The target is the glycine N-acyltransferase-like protein from Boreoeutheria.

Target sequence: MLVLNCSTKLLILEKMLKSCFPESLKVYGAVMNINRGNPFQKEVVLDSWPDFKAVITRRQREAETDNLDHYTNAYAVFYKDVRAYRQLLEECDVFNWNQVFQIQGLQSELYDVSKAVANSKQLNVKLTSFKAVHLSPVSTLPDTSFASIGLLKSLHAEFLPCRFHRLILTPATFFGLPHL

Starting antibody Fv, numbered sequentially along each chain: VH: EVKLHQSGAELVNPGASVKISCKAPGYKNGNYILEWVKQRPGHGLEWIGEIYPVISDTNYNEKFKDKATFTADTSSNTAYMQLSSLTSDDSAVYYCAKSSYSYWGQGTTVTVSS VL: DIELTQSPSSMYASLGERVTITCKASQDVGSILNWFQQKPGKSPKTLIYHADNLLDGVPSRFSGSGSGQDYSLIISSLEFEDMGIYYCLQFEYFPRTFGGGTKLELK

Computed backbone of the complex, before any changes:
Amino acid sequence: MLVLNCSTKLLILEKMLKSCFPESLKVYGAVMNINRGNPFQKEVVLDSWPDFKAVITRRQREAETDNLDHYTNAYAVFYKDVRAYRQLLEECDVFNWNQVFQIQGLQSELYDVSKAVANSKQLNVKLTSFKAVHLSPVSTLPDTSFASIGLLKSLHAEFLPCRFHRLILTPATFFGLPHL
Amino acid sequence: EVKLHQSGAELVNPGASVKISCKAPGYKNGNYILEWVKQRPGHGLEWIGEIYPVISDTNYNEKFKDKATFTADTSSNTAYMQLSSLTSDDSAVYYCAKSSYSYWGQGTTVTVSS
Amino acid sequence: DIELTQSPSSMYASLGERVTITCKASQDVGSILNWFQQKPGKSPKTLIYHADNLLDGVPSRFSGSGSGQDYSLIISSLEFEDMGIYYCLQFEYFPRTFGGGTKLELK
């Protein structure tokens, strides 16, 4: 697990993600915000650099102050190899599993793999999938703003050849959820 | 426990403006979503809109886009809603809410008098 | 806009009775639906989060169920302090919308 925080490397990552559109769009938008003032207090996590096979954006630990806010407790996921994504979840402390949160991405395997790992950690997973619509410009789309891609304020839209997947994860027991 | 504290009741004249505050202690830098809700007897509850203070991003219910304006002071974790051109229809209790509507403010009663 | 239709709009119930209040959405809201209680002159108090998750500090006699378009709030054994108005709220889609409320009164 690597945390990528160098502005120069983040610019390189932006270009690499651009070559993986549409599947990388959600992570691309998050990385752009991280590298431009980081207003949502996020960070980039990779399996390796520069030859990454999975990339996740997550809230910085100090920003996780509300275990019930699935809007702002959000992870964006892109992978070139789904096994690298699974390995990050199982063998690294990438997600905070002790909160209500969402996982967002555009790849078809995201639900099955995320559910398998989440169930082993005693979380329930609820999937919603949408027809993916890119509302340009991408730089104006905040990663953590709102649950539906269709709620954007953008001036124009284009269809994407993939579906947006949003997983909402809730710990199976409410005993032991942290209180603020 | 998260506590949302709203400003006190307002008695205002028709045509005036009012500014309601909502403070969310313990949440610094404005990285939370704050919701605004209107309640009148006989009209139920109506969502006015929301603000994401860290980027000053707002989302208004179309019914209120010409009535309400959201702002925030992220250094004090205080959000504001200004209601303009007040009429008797604006007499209501106004609530703020946070954490996916898990926590509610105590309400601010606005009374528009003649 | 998503319409939330609560049933009944009002009801009378006896202490110890099982009470069921329903909320029907005009389309699938994906269990992104809360239930809250409001007593006269008081602010809302959220009971159920995301259709079926009991918020901490809420008595265990409250429960929620449902998915898609159909949701229920259940009080297993009514207590005197449970009188008030109950609302559902969906926040999957903009604009966020509320049910019309269910007034629960002692018989």
């Amino acid at each position: 697990m690597l945390v990528l925080n160098c502005s120069t490397k983040l610019l390189i990552l932006e270009k690499m993600l651009k070559s993986c559109f549409p599947e990388s769009l959600k992570v691309y938008g998050a990385v752009m915000n991280i590298n431009r003032g980081n207003p949502f207090q996020k960070e980039v996590v990779l399996d390796s650099w520069p030859d990454f096979k999975a990339v996740i954006t997550r809230r910085q630990r100090e920003a996780e102050t509300d275990n019930l806010d699935h809007y702002t407790n959000a992870y964006a996921v892109f992978y070139k190899d789904v096994r690298a994504y699974r390995q990050l979840l199982e063998e690294c402390d990438v997600f905070n599993w002790n909160q209500v949160f969402q996982i967002q991405g555009l790849q078809s395997e995201l639900y099955d793999v995320s559910k398998a790992v989440a169930n082993s950690k005693q979380l329930n997973v609820k999937l919603t999938s949408f027809k993916a619509v890119h509302l340009s410009p991408v730089s104006t789309l905040p990663d953590t703003s709102f649950a539906s891609i269709g709620l954007l304020k953008s001036l124009h839209a284009e269809f994407l050849p993939c579906r947006f997947h949003r997983l909402i994860l809730t710990p199976a027991t409410f005993f032991g959820l942290p209180h603020l | 426990e998260v506590k949302l504290h709203q400003s006190g009741a307002e008695l205002v004249n028709p045509g005036a403006s009012v500014k309601i505050s909502c403070k969310a202690p313990g949440y610094k830098n404005g990285n939370y979503i704050l919701e605004w809700v209107k309640q009148r007897p006989g009209h139920g509850l109506e969502w006015i809109g929301e603000i994401y203070p860290v980027i000053s991003d707002t989302n208004y219910n179309e019914k209120f886009k010409d009535k309400a304006t959201f702002t925030a002071d992220t250094s004090s974790n205080t959000a504001y809603m200004q209601l303009s051109s007040l009429t008797s229809d604006d007499s209501a209790v106004y609530y703020c809410a946070k954490s996916s509507y898990s926590y509610w403010g105590q309400g601010t009663t606005v009374t528009v008098s003649s | 806009d998503i319409e939330l239709t609560q049933s009944p709009s009002s009801m009378y119930a006896s202490l110890g009775e099982r009470v069921t209040i329903t909320c029907k959405a005009s389309q699938d809201v994906g269990s992104i639906l809360n239930w809250f209680q409001q007593k006269p002159g008081k602010s809302p108090k959220t009971l159920i989060y995301h259709a079926d998750n009991l918020l901490d500090g809420v008595p265990s006699r409250f429960s929620g169920s449902g998915s898609g378009q159909d949701y229920s709030l259940i009080i297993s054994s009514l207590e005197f302090e449970d009188m008030g108005i109950y609302y559902c709220l969906q926040f999957e889609y903009f604009p966020r919308t509320f049910g019309g409320g269910t007034k629960l009164e002692l018989k």

All structures and outcomes here come from a predictive model rather than from measurement, and real binding may differ.

## Trial 1: Heavy-chain 55

What does heavy-chain Ile55Asp, in CDR-H2, do to the starting design?

Result: The predicted effect is negative. Ile55 rests against the target's Phe40 and Pro142, whereas the aspartate variant cannot be placed on the target with confidence. A charged carboxylate is probably a poor partner for these nonpolar rings. The starting design remains the incumbent, the best design so far.

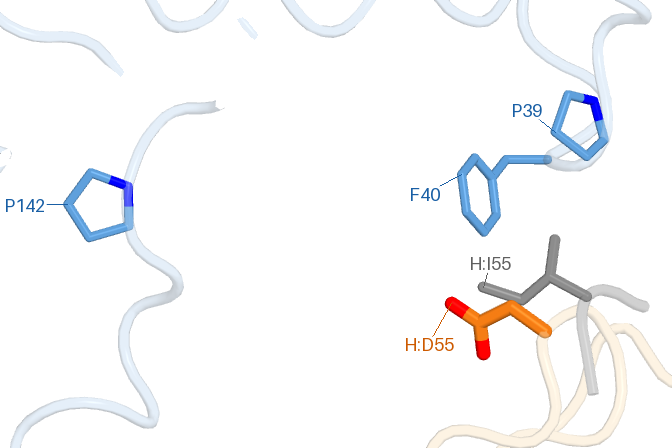
Heavy-chain Ile55Asp near target Pro39, Phe40 and Pro142, with the old side chain gray, the new one orange and target residues blue. In every panel, a dashed line is a polar contact in that particular model; the text goes by what most predictions agree on, which may be fewer bonds.

## Trial 2: Light-chain 91 and 94

How do light-chain Phe91Tyr and Phe94Gly fare together in CDR-L3?

Result: Predicted binding is about unchanged, and the incumbent stays. Tyr91 reproduces the phenylalanine's contacts with target His70 and Tyr71, including a backbone hydrogen bond to Tyr71. Gly94 gives up the packing against target Phe146 and Leu151, and light-chain Tyr49 and Arg96 lose their hydrogen bonds to the target. The contacts do not explain why these losses cost so little.

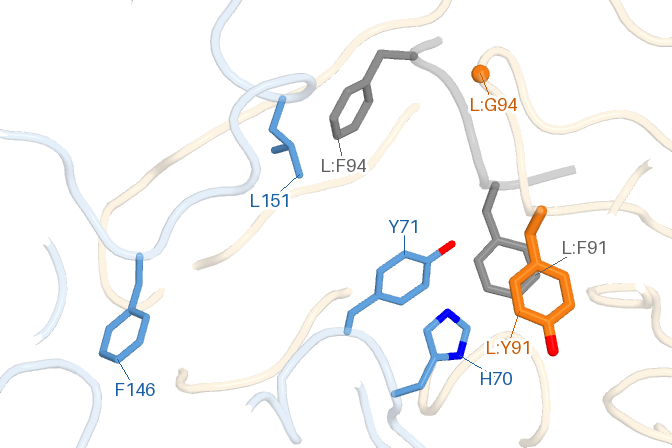
Light-chain Phe91Tyr and Phe94Gly with target His70, Tyr71, Phe146 and Leu151.

## Trial 3: Heavy-chain 33

What follows from heavy-chain Ile33Tyr in CDR-H1?

Result: The modelled interface improves greatly, and this variant becomes the incumbent. Isoleucine touches target Tyr71, while tyrosine reaches both Tyr71 and Thr72. The broad ring plausibly covers this loop better than a short, branched side chain.

The antibody also shifts on the target. Heavy-chain Asn31 trades its hydrogen bond to the target's Phe40 backbone for contacts with Ala63 and Thr65. Heavy-chain Tyr52 leaves Phe40 and hydrogen-bonds to target Arg59, and heavy-chain Tyr27 loses its bond to target Asp66. Some of the gain may come from this rearrangement.

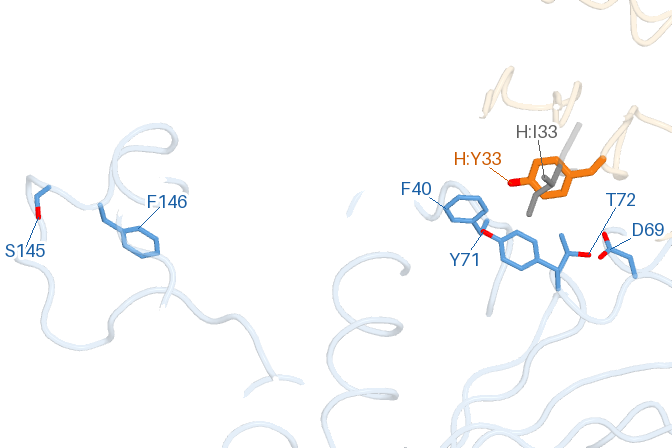
Heavy-chain Ile33Tyr with target residues including Tyr71, Thr72 and Phe146.

## Trial 4: Heavy-chain 33 and 98

What if heavy-chain Tyr33Ile is combined with heavy-chain Lys98Tyr in CDR-H3?

Result: The predicted loss is large, and the incumbent stands. The model finds no reliable binding arrangement. The substitutions remove both the ring lying against target Tyr71 and Thr72 and the positive charge that pairs with target Asp66. The starting design docks with Ile33, so replacing Lys98 probably adds damage of its own.

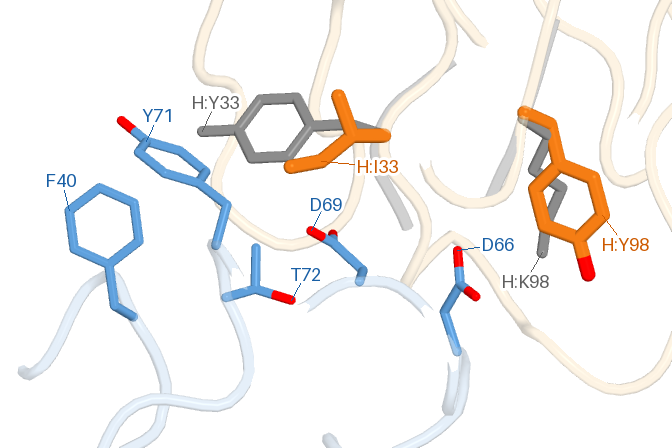
Heavy-chain Tyr33Ile and Lys98Tyr, laid onto the earlier design's pose, with target Asp66, Tyr71 and Thr72.

## Trial 5: Heavy-chain 100 and light-chain 56

How does the design respond to heavy-chain Ser100His in CDR-H3 with light-chain Asp56Ala in CDR-L2?

Result: The pair is predicted to weaken binding and is dropped. Ser100 hydrogen-bonds to the backbone of target Leu68, while histidine instead bonds to Asp69 and His70 and presses against Tyr71. Ala56 makes a backbone hydrogen bond with target Phe175, which the aspartate only grazes. However, the antibody moves, and light-chain Tyr49, Asn53 and Leu55 all lose their packing against Phe175. The new local contacts may not repay that loss.

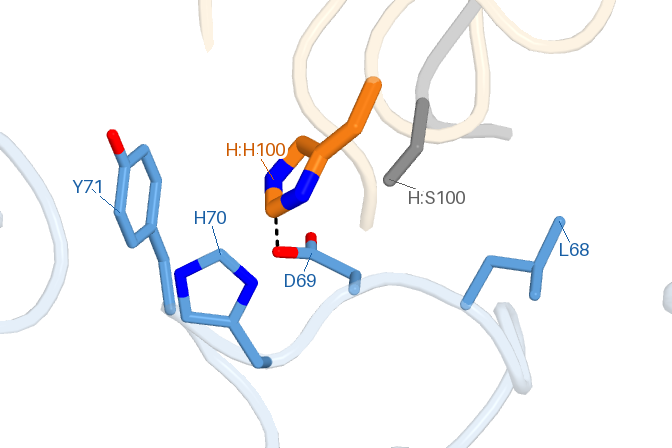
Heavy-chain Ser100His with target Leu68, Asp69, His70 and Tyr71.

## Trial 6: Heavy-chain 54 and light-chain 30

What comes of heavy-chain Val54Ser in CDR-H2 together with light-chain Gly30Tyr in CDR-L1?

Result: There is a predicted gain, and both substitutions enter the incumbent. Heavy-chain position 54 only brushes target Gln41, whether valine or serine. Light-chain Gly30 makes little contact, but tyrosine lies against target Thr128 and Phe130, on a strand. Covering that surface with a ring is the likelier source of the gain, though neither substitution is tested alone.

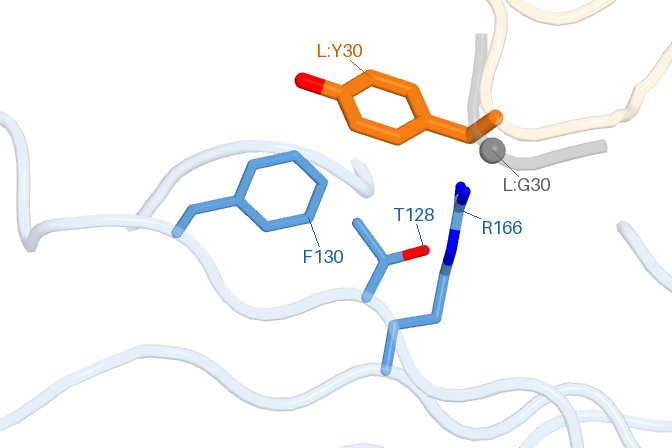
Light-chain Gly30Tyr with target Thr128, Phe130 and Arg166.

## Trial 7: Light-chain 96

What is the effect of light-chain Arg96Asn in CDR-L3?

Result: The variant underperforms in silico and is set aside. Arg96 only skims target Tyr71, and asparagine makes no consistent contact. Elsewhere, heavy-chain Ser99 loses its backbone hydrogen bond to target Asp66, and light-chain Tyr49 and Phe91 lose contacts with the target's Leu68 backbone and His70, respectively. New contacts, including one from heavy-chain Ser100 to target Asp69, apparently do not compensate. The arginine may help by positioning its neighbours.

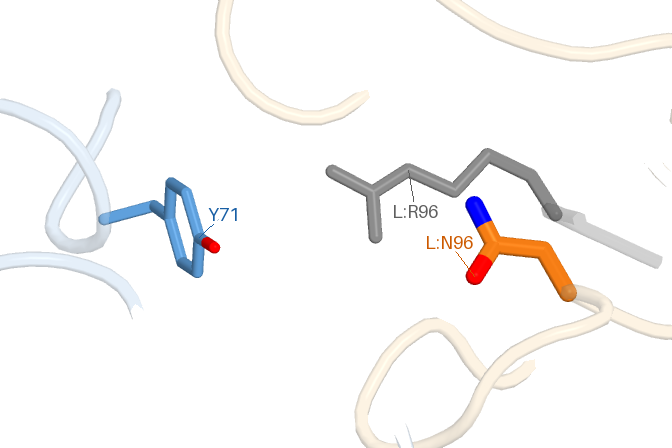
Light-chain Arg96Asn beside target Tyr71.

## Trial 8: Heavy-chain 100 and light-chain 92

Where do heavy-chain Ser100Asn and light-chain Glu92His, in CDR-H3 and CDR-L3, take the design?

Result: The modelled interface deteriorates, so neither is kept. Asn100 retains the hydrogen bond to the target's Leu68 backbone and adds contacts with Asp69 and His70. His92 leans on target Phe130 but gives up glutamate's salt bridge to Arg166. The antibody shifts, and light-chain Phe91 gains contact with target Tyr71. The lost charge pair could be responsible, as could the extra bulk at position 100, since both larger residues tried there accompany a shift.

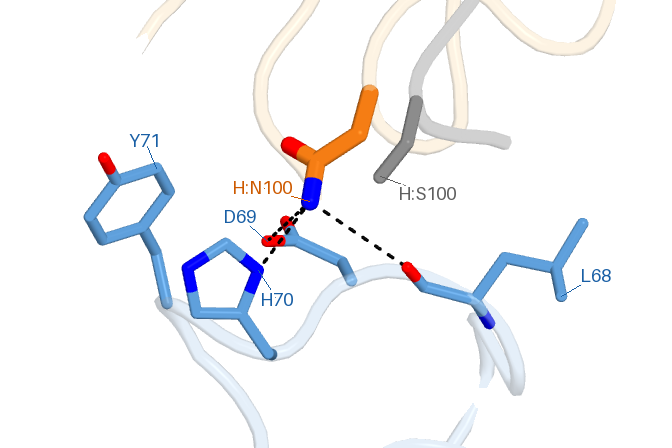
Heavy-chain Ser100Asn with target Leu68, Asp69, His70 and Tyr71.

## Trial 9: Light-chain 49

What does light-chain Tyr49Trp do, in the framework next to CDR-L2?

Result: This substitution is predicted to weaken binding, leaving the incumbent in place. Tyrosine sits against target Leu68 and Val100 and hydrogen-bonds to the Leu68 backbone. Tryptophan keeps Val100 and reaches Phe175 but loses Leu68, while heavy-chain Ile55 loses touch with target Pro39. Tyrosine's well-placed hydroxyl seems to be worth more here than a larger ring.

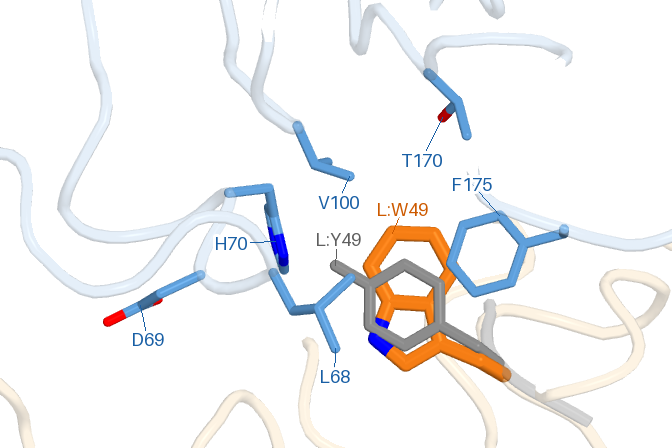
Light-chain Tyr49Trp with target residues including Leu68, Val100 and Phe175.

## Trial 10: Light-chain 30 and 56

How do light-chain Tyr30His in CDR-L1 and Asp56Ile in CDR-L2 compare with the incumbent?

Result: The pair outperforms it in silico, and both are carried forward. His30 preserves the contacts with target Thr128 and Phe130. Asp56 has only a glancing contact with target His179, whereas isoleucine nestles against Phe174 and Phe175. Matching a nonpolar side chain to these aromatic rings probably helps, although histidine may also contribute.

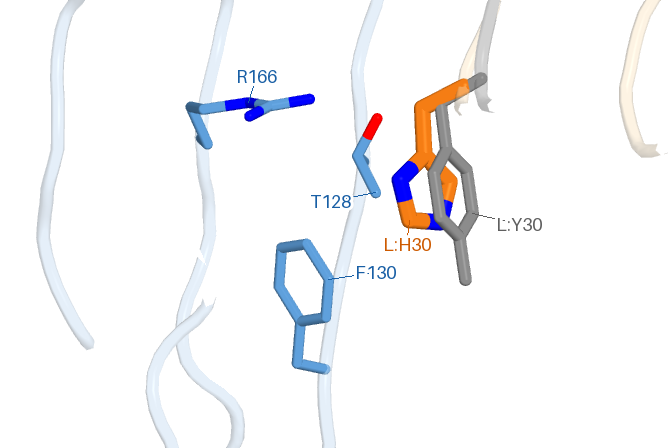
Light-chain Tyr30His with target Thr128, Phe130 and Arg166.

## Trial 11: Heavy-chain 32 and light-chain 55

What happens with heavy-chain Tyr32Asn in CDR-H1 and light-chain Leu55Met in CDR-L2?

Result: The predicted effect is roughly neutral, and neither is adopted. Tyr32 hardly engages the target, while asparagine hydrogen-bonds to its Thr65, Asp69 and Thr72. Methionine meets target Phe175 as leucine does. Other contacts come and go: heavy-chain Asn31 switches its backbone bond from target Thr65 to Arg59, and heavy-chain Ser99 loses its packing against target Leu68. New hydrogen bonds need not bring a gain, perhaps because they replace bonds to water.

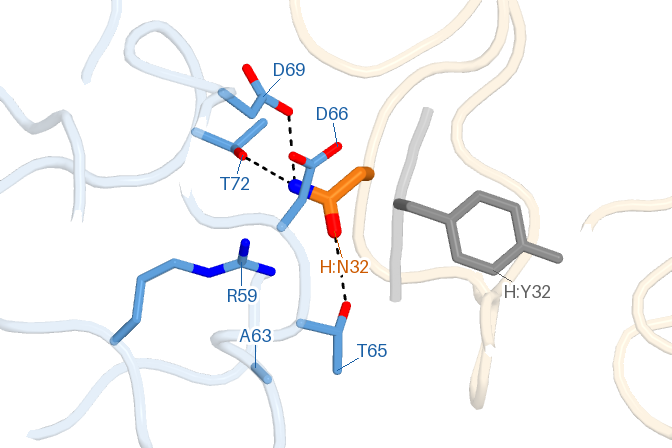
Heavy-chain Tyr32Asn with target residues including Thr65, Asp66, Asp69 and Thr72.

## Trial 12: Heavy-chain 54 and light-chain 92

What do heavy-chain Ser54Lys and light-chain Glu92Tyr do in combination?

Result: They bring a predicted loss, and the incumbent holds. Lys54 makes fuller contact with target Gln41 than serine does. Tyr92 touches and hydrogen-bonds to target Arg166 but cannot form a salt bridge, and light-chain His30 loses target Phe130. As in trial 8, the loss coincides with removing the negative charge opposite Arg166, though a second substitution again clouds the cause.

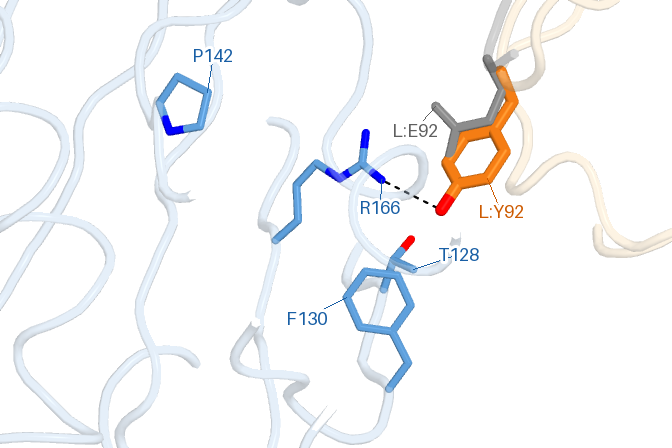
Light-chain Glu92Tyr with target Thr128, Phe130, Pro142 and Arg166.

## Trial 13: Heavy-chain 52 and 54

How does the design fare with heavy-chain Tyr52Val and Ser54Val, both in CDR-H2?

Result: The predicted effect is negative, and both are discarded. Tyr52 hydrogen-bonds to target Arg59 and rests on Phe146, whereas valine has no stable contact. Position 54 stays marginal, near target Gln41. Heavy-chain Asn31 picks up a bond to Arg59, and light-chain Phe94 loses target Tyr71. Valine at 52 is probably too short to stand in for the ring.

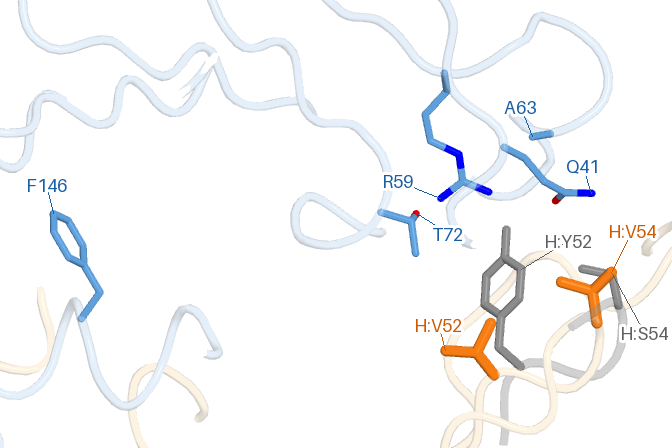
Heavy-chain Tyr52Val and Ser54Val with target residues including Gln41, Arg59 and Phe146.

## Trial 14: Heavy-chain 33 and light-chain 56

What if heavy-chain Tyr33Ile and light-chain Ile56Asp restore the starting residues at these positions?

Result: The modelled interface deteriorates, and the incumbent is retained. Tyr33 spans target Tyr71, Thr72 and Phe146, but isoleucine reaches only Thr72. Asp56 merely grazes target Phe175, giving up isoleucine's fit against it and Phe174, and the antibody shifts. This agrees with trials 3 and 10, without showing each reversal's share.

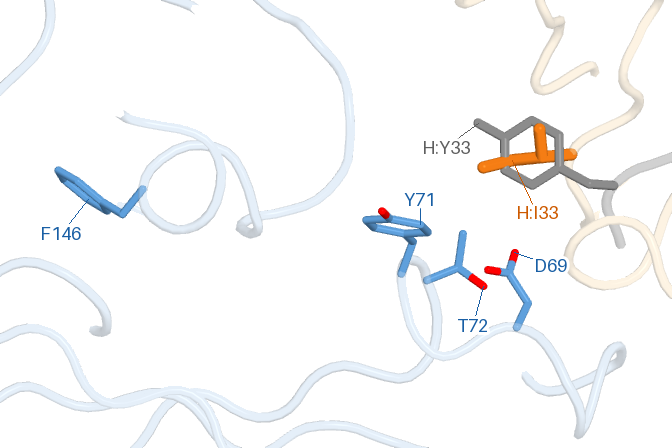
Heavy-chain Tyr33Ile with target Asp69, Tyr71, Thr72 and Phe146.

## Trial 15: Heavy-chain 52

What does heavy-chain Tyr52Phe do on its own?

Result: Predicted binding changes little, so tyrosine stays. Phenylalanine loses the hydrogen bond to target Arg59 but keeps Phe146 and adds Thr72. Together with trial 13, this suggests that the ring matters more than its hydroxyl.

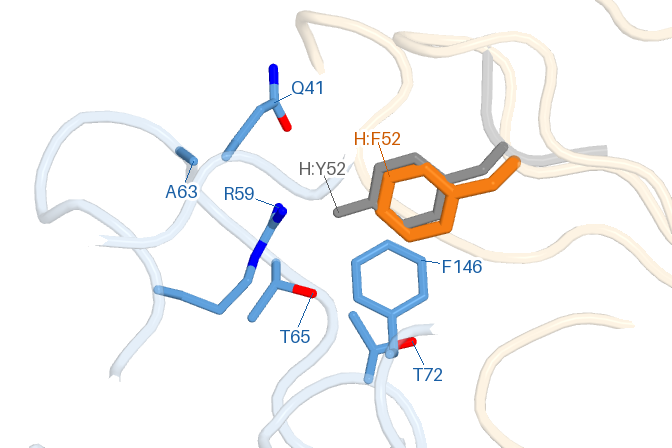
Heavy-chain Tyr52Phe with target residues including Arg59, Thr72 and Phe146.

## The final design

The best design is the incumbent from trial 10, carrying heavy-chain Ile33Tyr and Val54Ser and light-chain Gly30His and Asp56Ile. It far outperforms the start in silico, and its interface is predicted with confidence.

Final sequence: VH: EVKLHQSGAELVNPGASVKISCKAPGYKNGNYYLEWVKQRPGHGLEWIGEIYPSISDTNYNEKFKDKATFTADTSSNTAYMQLSSLTSDDSAVYYCAKSSYSYWGQGTTVTVSS VL: DIELTQSPSSMYASLGERVTITCKASQDVHSILNWFQQKPGKSPKTLIYHADNLLIGVPSRFSGSGSGQDYSLIISSLEFEDMGIYYCLQFEYFPRTFGGGTKLELK

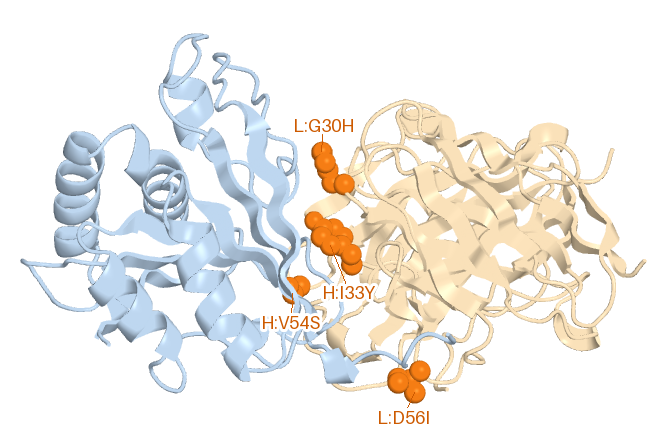
The final complex, with the target pale blue, the binder pale orange and side chains that differ from the start as orange spheres.

## What this target wants

The predictions favor rings and nonpolar side chains against the target's aromatic residues. The clearest case is tyrosine at heavy-chain 33, covering target Tyr71, Thr72 and Phe146, with tyrosine or phenylalanine beside it at heavy-chain 52. On evidence from paired substitutions, they also favor histidine or tyrosine at light-chain 30, against target Thr128 and Phe130, and isoleucine at light-chain 56, against target Phe174 and Phe175.

Among polar contacts, they favor light-chain Tyr49 and the small heavy-chain Ser100 bonding to the target's Leu68 backbone, and light-chain Glu92 pairing with target Arg166. Light-chain Arg96 and heavy-chain Lys98 also appear worth keeping, although neither makes a firm target contact in the final model.

The predictions argue against aspartate at heavy-chain 55, tryptophan at light-chain 49 and, less certainly, extra bulk at heavy-chain 100 or a short side chain at heavy-chain 52. They give no reason to add hydrogen bonds for their own sake, especially where doing so disturbs contacts already in place.